# Antibody substitutions against a clostridial nucleotidyl transferase domain

The surface covered by this antibody Fv was largely acidic: two helical stretches, one with an exposed pair of leucines, and neighbouring loops carrying aspartate and glutamate. It belonged to a polymerase nucleotidyl transferase domain-containing protein from Clostridia, possibly represented here by just one domain. Every structure and effect on binding below was computed, not measured.

Target: MAGTTAQERLTSVLRDFKRGVEEIYGHRLKRIVLYGSHARGDAREDSDVDILLILGDPVNSADERAKLSELILELCLEHDVVLSVLPIGESTYATGKQPFLRNVRREGVVVA

Starting Fv: VH: QVQLVESGGGVVQPGRSLRLSCAASGFTFSDYAMHWVRQAPGKGLEWVAIIRRRRNEKYYADSVKGRFTISRDNSKNTLHLQMNSLRAEDTAIYYCAREGSYSSDSSSPARMEVWGQGTTVTVSS VL: QSVLTQPPSVSEAPRQRVTISCSGSSSNVGFRRVNWYQQFPGKAPKLLIYYNDKRASGVSDRFSGSKSGTSASLAISGLQSEDEAYYYCAAIDLSQNGFVFGGGTKLTVL

Co-folded model of the target and the binder:
């Protein structure tokens, strides 16, 4: 049942992250997208949980990471995970053409 | 049955070292984060240290940082606390504790669900 | 150092209800999870409540937990003499990347 424990961890940390960012951002929160190995289904036990956090414009990545730092630290401690969060503006996500954003739109799993 | 048994306590002089051990049985030891918690005579509980499932993630209370080292040997199902430069205020009962696991309600494991009975450390001249 | 503040003692008559408070800050109690532990003299602590309001296995439904903002509460209804113990709240402490306990509350059943 090793896969069951890993799936329970992923589900629980995503639920807690969603609740936390909803409290921080309210209506500025537009979408939460899981990407990377967990979204593809090839994650290892020690794989990062990679999250794209889509927020209402304008977005300054450093400012948003500062707002998120305590939530991220607590969830990493609480769930024994590495949680990698990238905040991005709604317009950049919708229209961005970088290979990374194309891969996220293709492979990502919408959490919220 | 799930059990934690601490050992290695004793009476030592200030400035000396002690190494505590915690023997775990009845569960898959490597699946759990482990804690040390202490209680000075007549006082409350004080968290001391955590070691994660992955061996390199360790955190310490400010009161012991730089003096104590938590470690684990997953092949022997043992948790350790190396206590150096001991002080009178380190006098306490030392407990090891195991974190919880996920349940059907998907609660996080961040709780000290299983406790040993403790081992007593006395630091006095 | 983060501090969780509990009253040093509370007392109440048998069959009554008592509430034990735990006050913290945004760095520990905020929107995070609070656990409660029961300790009888000379015994190891025992997990009572976790994740704010969930009872550990075998814990009577007379015990309940709640959290609001930076405060948490443990309520005990139908007080019995066997409830006399010390009660500790605990939470993640971001300042140490670990945990912190409250100072403990001695419950006396009158």
């Amino acid at each position: 049942m090793a896969g069951t424990t890993a799936q329970e961890r992923l589900t629980s940390v995503l639920r807690d992250f969603k609740r936390g960012v909803e409290e921080i951002y309210g209506h500025r929160l537009k979408r939460i997208v899981l990407y990377g190995s967990h979204a593809r289904g090839d994650a290892r036990e020690d794989s990062d949980v990679d999250i794209l956090l889509i927020l209402g414009d304008p977005v300054n990545s450093a400012d948003e990471r500062a707002k998120l730092s305590e939530l991220i630290l607590e969830l990493c401690l609480e769930h024994d995970v590495v949680l990698s969060v990238l905040p991005i503006g709604e317009s950049t996500y919708a229209t961005g053409k970088q290979p990374f954003l194309r891969n996220v739109r293709r492979e990502g799993v919408v959490v919220a | 049955q799930v059990q934690l048994v601490e050992s290695g306590g004793g009476v030592v002089q200030p400035g000396r070292s002690l190494r505590l051990s915690c023997a775990a049985s009845g569960f898959t030891f490597s699946d759990y984060a482990m804690h040390w918690v202490r209680q000075a005579p007549g006082k409350g509980l004080e968290w001391v240290a955590i070691i994660r499932r992955r061996r390199n993630e360790k955190y310490y209370a400010d009161s012991v940082k730089g003096r104590f080292t938590i470690s684990r040997d997953n092949s022997k199902n043992t948790l350790h606390l190396q206590m150096n430069s001991l002080r009178a205020e380190d006098t306490a009962i030392y407990y090891c504790a195991r974190e919880g696991s996920y349940s059907s309600d998907s609660s996080s494991p961040a709780r000290m669900e299983v406790w040993g009975q403790g081992t007593t450390v006395t630091v006095s001249s | 150092q983060s501090v969780l503040t509990q009253p040093p003692s509370v007392s109440e008559a048998p069959r009554q209800r008592v509430t034990i408070s735990c006050s913290g800050s945004s760095s520990n109690v905020g929107f995070r999870r609070v656990n409660w532990y029961q300790q009888f003299p000379g015994k190891a602590p025992k997990l009572l409540i976790y994740y704010n309001d969930k009872r550990a296995s075998g814990v009577s439904d007379r015990f309940s937990g709640s959290k609001s903002g930076t405060s948490a509460s443990l309520a005990i209804s139908g007080l019995q003499s066997e409830d006399e113990a010390y009660y500790y709240c605990a939470a993640i402490d971001l300042s140490q990347n670990g945990f912190v306990f409250g100072g403990g509350t001695k419950l006396t059943v009158l």

H: and L: mark the binder's heavy and light chains, each numbered sequentially, and unprefixed residues are the target's. Each mutant was made from, and compared with, the parent sequence, meaning the best design up to that point.

## 1. H:Arg53→Ser/H:Tyr59→Thr/L:Ile92→Tyr

This set was predicted to fall far short of the parent sequence. No reliable bound structure emerged. H:Arg53, in CDR-H2, had formed salt bridges with Glu45 and Asp80, which serine cannot replace. However, H:Tyr59 had also grazed Leu77, and L:Ile92 had rested against Leu77 and Glu78, so the blame could not be assigned.

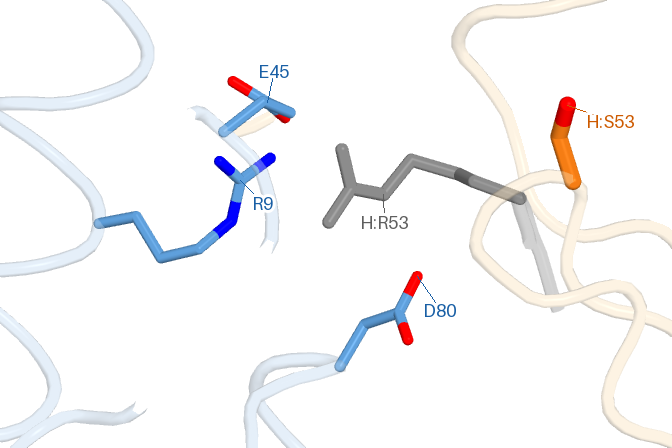
H:Arg53→Ser, overlaid on the earlier pose near Arg9, Glu45 and Asp80, with the old side chain gray, the new one orange and target residues blue. Only one of the repeated predictions is pictured each time, with dashes for its possible hydrogen bonds; a bond that most other predictions lack is treated as absent in the text.

## 2. H:Ser108→Arg

On this prediction, H:Ser108→Arg would make binding much weaker. The CDR-H3 serine had sat against Glu78 and His79, and the mutant could not be placed with confidence. Arginine's bulk probably outweighed any attraction to the glutamate.

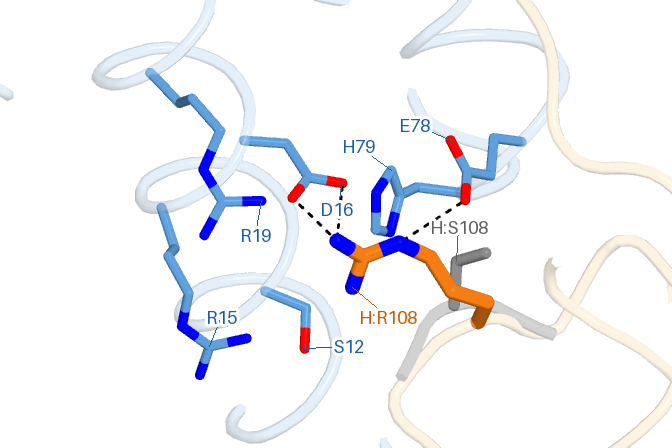
H:Ser108→Arg with Ser12, Arg15, Asp16, Glu78 and His79.

## 3. H:Ser106→Leu/H:Ser108→Leu/L:Arg33→Asn

So, this triple mutant versus the parent sequence: far weaker predicted binding. Its position on the target was uncertain. H:Ser106 had hydrogen-bonded through its backbone to Ser12 and Arg15, and L:Arg33 had paired with Asp16. Crowding at H:108 would fit the previous mutant too, though the lost charge or the other leucine could also have mattered.

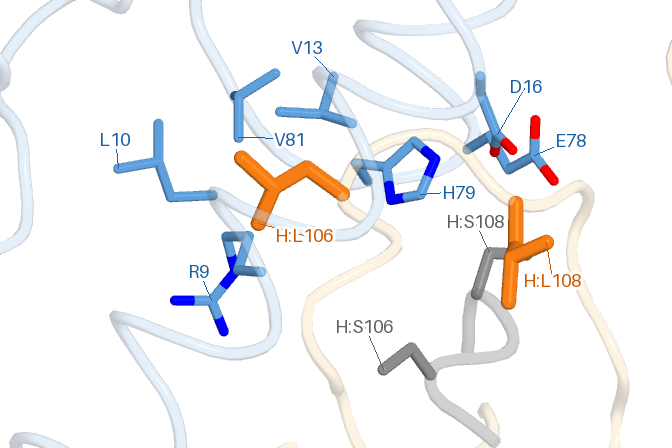
H:Ser106→Leu/H:Ser108→Leu, overlaid on the earlier pose near Arg9, Asp16, Glu78 and His79.

## 4. H:Pro109→Arg

With H:Pro109→Arg in place, the modelled engagement was far worse than the parent's. No dependable complex was found. The proline had only brushed Glu78 and His79, so I suspect its ring helped shape CDR-H3, or that arginine did not fit.

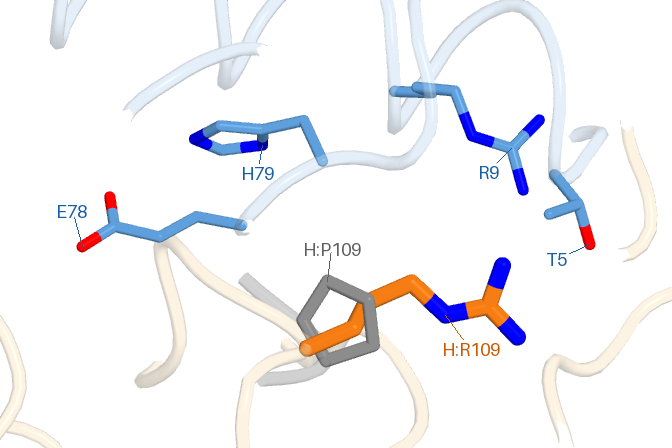
H:Pro109→Arg with Thr5, Arg9, Glu78 and His79.

## 5. L:Asn97→Arg

My read of the prediction for L:Asn97→Arg: probably a large gain in affinity. This CDR-L3 position lay against Leu77 before and after, so the contacts did not explain the gain. Arginine's longer aliphatic stem may have covered the leucine better, with its charge suiting the acidic surroundings. This mutant became the parent sequence.

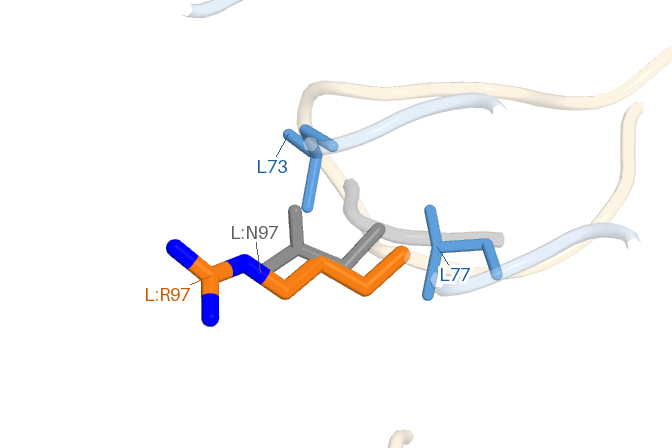
L:Asn97→Arg beside Leu73 and Leu77.

## 6. H:Ala110→Ser

After H:Ala110→Ser, the binder was predicted to hold on about as tightly as the parent. Both small side chains nestled against Glu78, and the added hydroxyl found no hydrogen bond with the target. Alanine was kept.

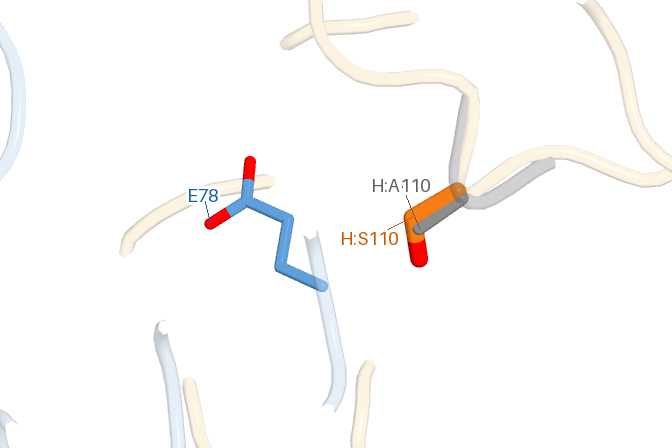
H:Ala110→Ser beside Glu78.

## 7. H:Ser107→Asn/L:Val29→Lys/L:Leu94→Val

In the calculation, this set underperformed the parent sequence. H:Asn107 skimmed Ser12, Arg15 and His79 as serine had, plus Asp16. L:Lys29 newly reached Glu70, while the shorter L:Val94 kept Glu70 and Glu74 but lost Leu73. H:Arg54 also let go of Asp80 and Val82, as H:Arg53 settled closer against Asp80. Poorer hydrophobic coverage was a plausible cost, but was not isolated.

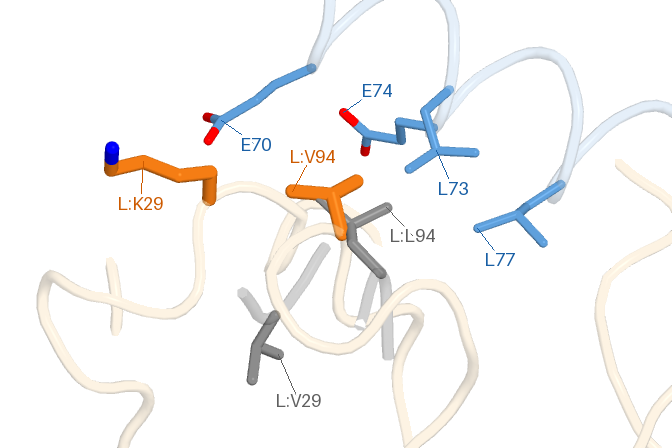
L:Leu94→Val/L:Val29→Lys with Glu70, Leu73, Glu74 and Leu77.

## 8. H:Arg52→Met/H:Glu57→Gln/L:Leu94→Val

Going by the model, these substitutions would weaken binding greatly. No trustworthy binding mode remained. H:Arg52 had lain across Leu77 and Asp80, salt-bridging the aspartate and hydrogen-bonding to the Cys76 backbone, polar roles that methionine cannot fill. H:Glu57 had lacked a stable contact. L:Val94 had now appeared in two poorer mutants, though never alone.

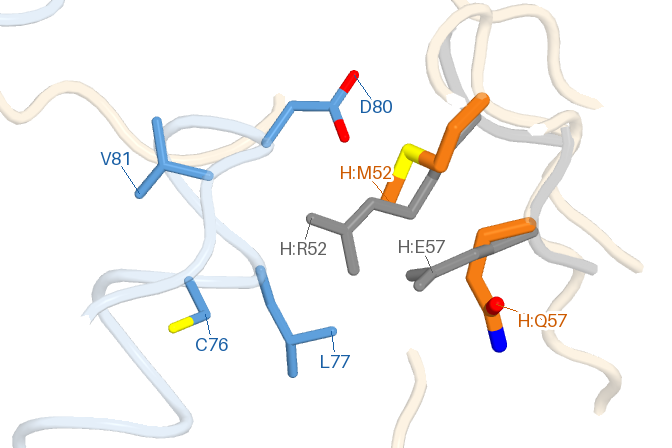
H:Arg52→Met/H:Glu57→Gln, overlaid on the earlier pose near Cys76, Leu77 and Asp80.

## 9. L:Tyr51→Asn

L:Tyr51→Asn versus the parent sequence: about the same predicted binding. The CDR-L2 tyrosine had hydrogen-bonded to Asp16, whereas asparagine made no lasting contact. That bond apparently contributed little, as is common where water competes. The parent was retained.

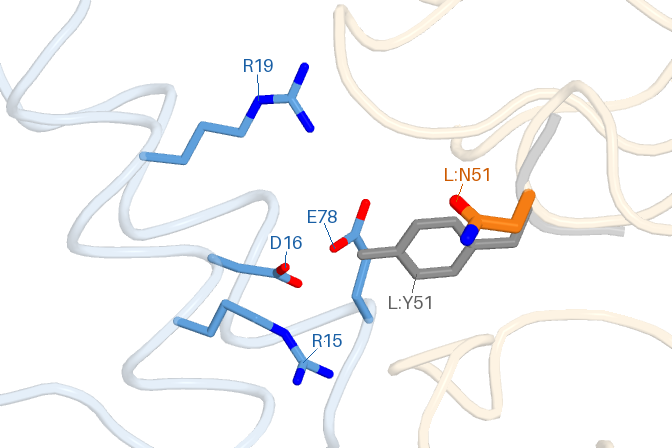
L:Tyr51→Asn with Arg15, Asp16, Arg19 and Glu78.

## 10. H:Tyr102→Arg/H:Ser107→Asn/H:Ala110→Thr

With these CDR-H3 substitutions in place, predicted engagement was much worse than the parent's. The complex could not be modelled convincingly. H:Tyr102 had covered Glu8, Arg9, Ser12 and His79, hydrogen-bonding to the histidine. Arginine there might have been repelled by Arg9, but the larger residues at H:107 and H:110, the latter against Glu78, were also suspects.

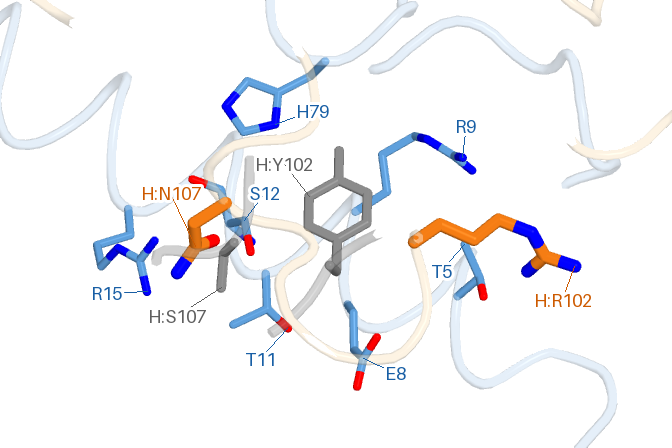
H:Tyr102→Arg/H:Ser107→Asn, overlaid on the earlier pose near Glu8, Arg9, Ser12, Arg15 and His79.

## 11. H:Ser107→Leu

I read the prediction for H:Ser107→Leu as a likely large loss of affinity. Serine had lightly touched Ser12, Arg15 and His79, but leucine grazed only Ser12. In CDR-H2, H:Arg54 left Asp80 and H:Arg55 lost its salt bridge to Asp46, while H:Arg53 leaned onto Asp80. A bulkier residue may have disturbed CDR-H3 and shifted the binder, consistent with the poor asparagine-containing mutants.

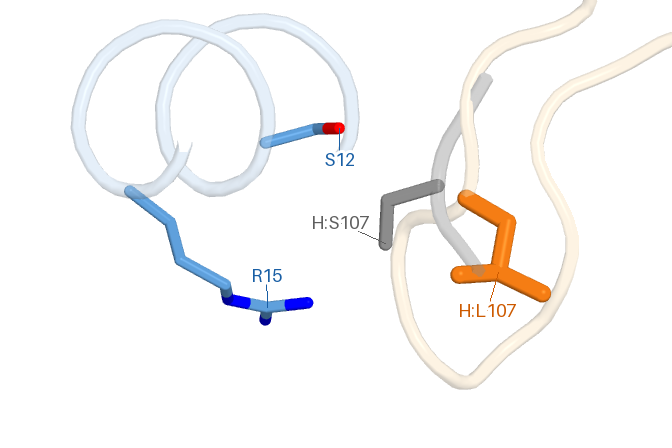
H:Ser107→Leu beside Ser12 and Arg15.

## 12. H:Arg55→Ser/L:Arg33→Tyr/L:Ile92→Leu

After these substitutions, the binder was expected to hold on far more loosely than the parent. H:Ser55 gave up the salt bridge to Asp46. L:Tyr33 still touched Glu78 but lacked arginine's ionic pairing with it and Asp16, while L:Leu92 kept isoleucine's contacts with Leu77 and Glu78. H:Pro109 replaced H:Ala110 against Glu78, and H:Arg53 replaced H:Arg54 against Asp80. Lost charge pairing at L:33 would fit mutant 3 as well, but remained an inference.

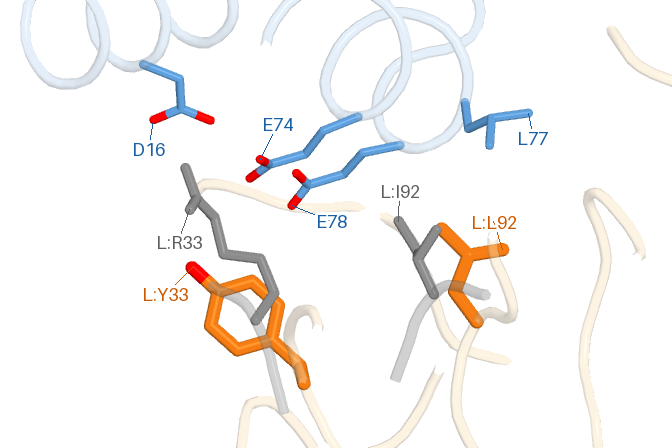
L:Arg33→Tyr/L:Ile92→Leu with Asp16, Glu74, Leu77 and Glu78.

## 13. H:Arg52→Asp/H:Arg53→Gln/L:Arg32→Val

This set stood far below the parent sequence in predicted binding. It yielded no credible docked arrangement. H:Arg52 had paired with Asp80, H:Arg53 with Glu45 and Asp80, and L:Arg32 with Glu74. Removing all those positive charges and putting an aspartate near Asp80 probably spoiled the electrostatic match.

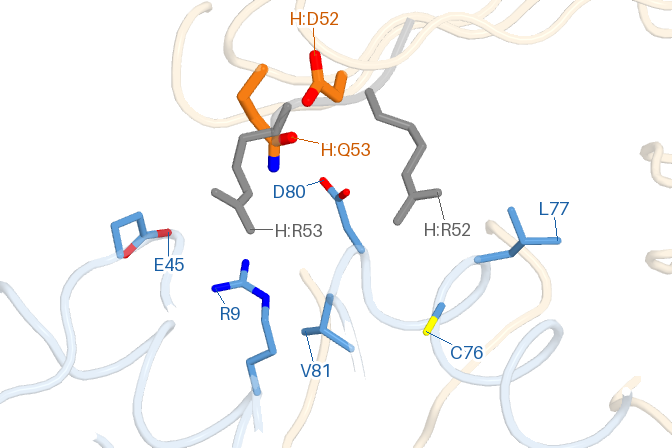
H:Arg52→Asp/H:Arg53→Gln, overlaid on the earlier pose near Glu45, Cys76, Leu77 and Asp80.

## 14. H:Ala33→Gly/H:Arg52→Met/H:Arg55→Glu

On this prediction, the three substitutions would make binding stronger. H:Gly33, in CDR-H1, just reached Asp80, where alanine had made no consistent contact. H:Met52 lay against Leu77 and Asp80 without arginine's polar bonds, and H:Glu55 lost the link to Asp46. H:Arg53 gained close contact with Arg9 and Asp80 and a hydrogen bond to the Glu45 backbone, while H:Arg54 released Asp80 and L:Tyr51 released Asp16.

Glycine may have made room for this rearrangement, but no substitution could be credited individually. Methionine at H:52 was evidently tolerable here, so mutant 8 may have suffered from its accompanying changes. This mutant became the parent sequence.

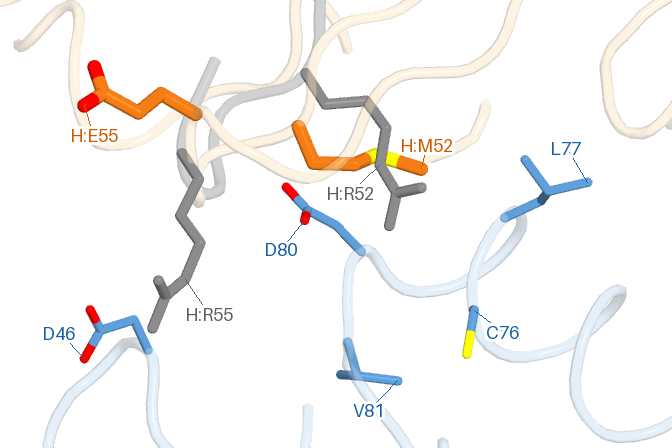
H:Arg52→Met/H:Arg55→Glu with Asp46, Cys76, Leu77 and Asp80.

## What the predictions favored on this target

The best design was mutant 14, carrying H:Ala33→Gly/H:Arg52→Met/H:Arg55→Glu/L:Asn97→Arg. Its interface was modelled confidently, and it was predicted to bind far better than the starting Fv.

Final Fv: VH: QVQLVESGGGVVQPGRSLRLSCAASGFTFSDYGMHWVRQAPGKGLEWVAIIMRRENEKYYADSVKGRFTISRDNSKNTLHLQMNSLRAEDTAIYYCAREGSYSSDSSSPARMEVWGQGTTVTVSS VL: QSVLTQPPSVSEAPRQRVTISCSGSSSNVGFRRVNWYQQFPGKAPKLLIYYNDKRASGVSDRFSGSKSGTSASLAISGLQSEDEAYYYCAAIDLSQRGFVFGGGTKLTVL

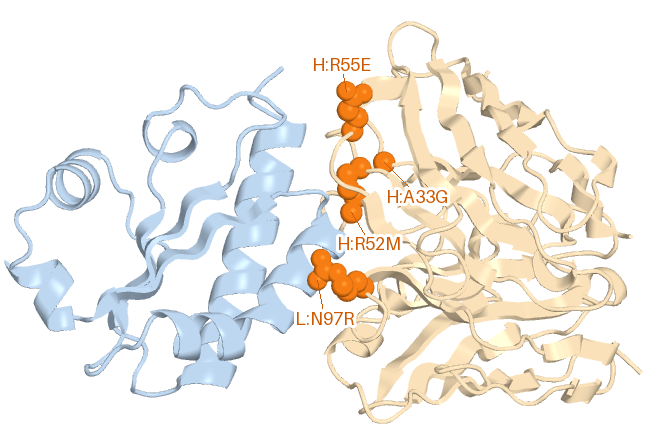
The final complex, with the target pale blue, the binder pale orange and side chains that differ from the start as orange spheres.

The predictions favored arginines facing the target's carboxylates: H:Arg53 at Asp80, H:Arg54 at Asp48, L:Arg32 at Glu74, and L:Arg33 at Asp16 and Glu78. None was tested alone, and the salt bridges from H:52 and H:55 could be spared in the final combination.

Leu73 and Leu77 suited substantial nonpolar surfaces, supplied by H:Met52, H:Tyr59, L:Ile92, L:Leu94 and L:Phe99. L:Arg97, which finished against Leu73, gave the only isolated improvement. The aromatic H:Tyr102 covered Glu8 and Arg9 and hydrogen-bonded to His79.

Near Glu78 and His79, the models favored a compact CDR-H3, with serines at H:107 and H:108, proline at H:109, and alanine or serine at H:110. They argued against bulky replacements at H:107 to H:109, even positively charged ones, and, less directly, against shortening L:Leu94 or stripping several arginines from the binder's contacts with the acidic surface.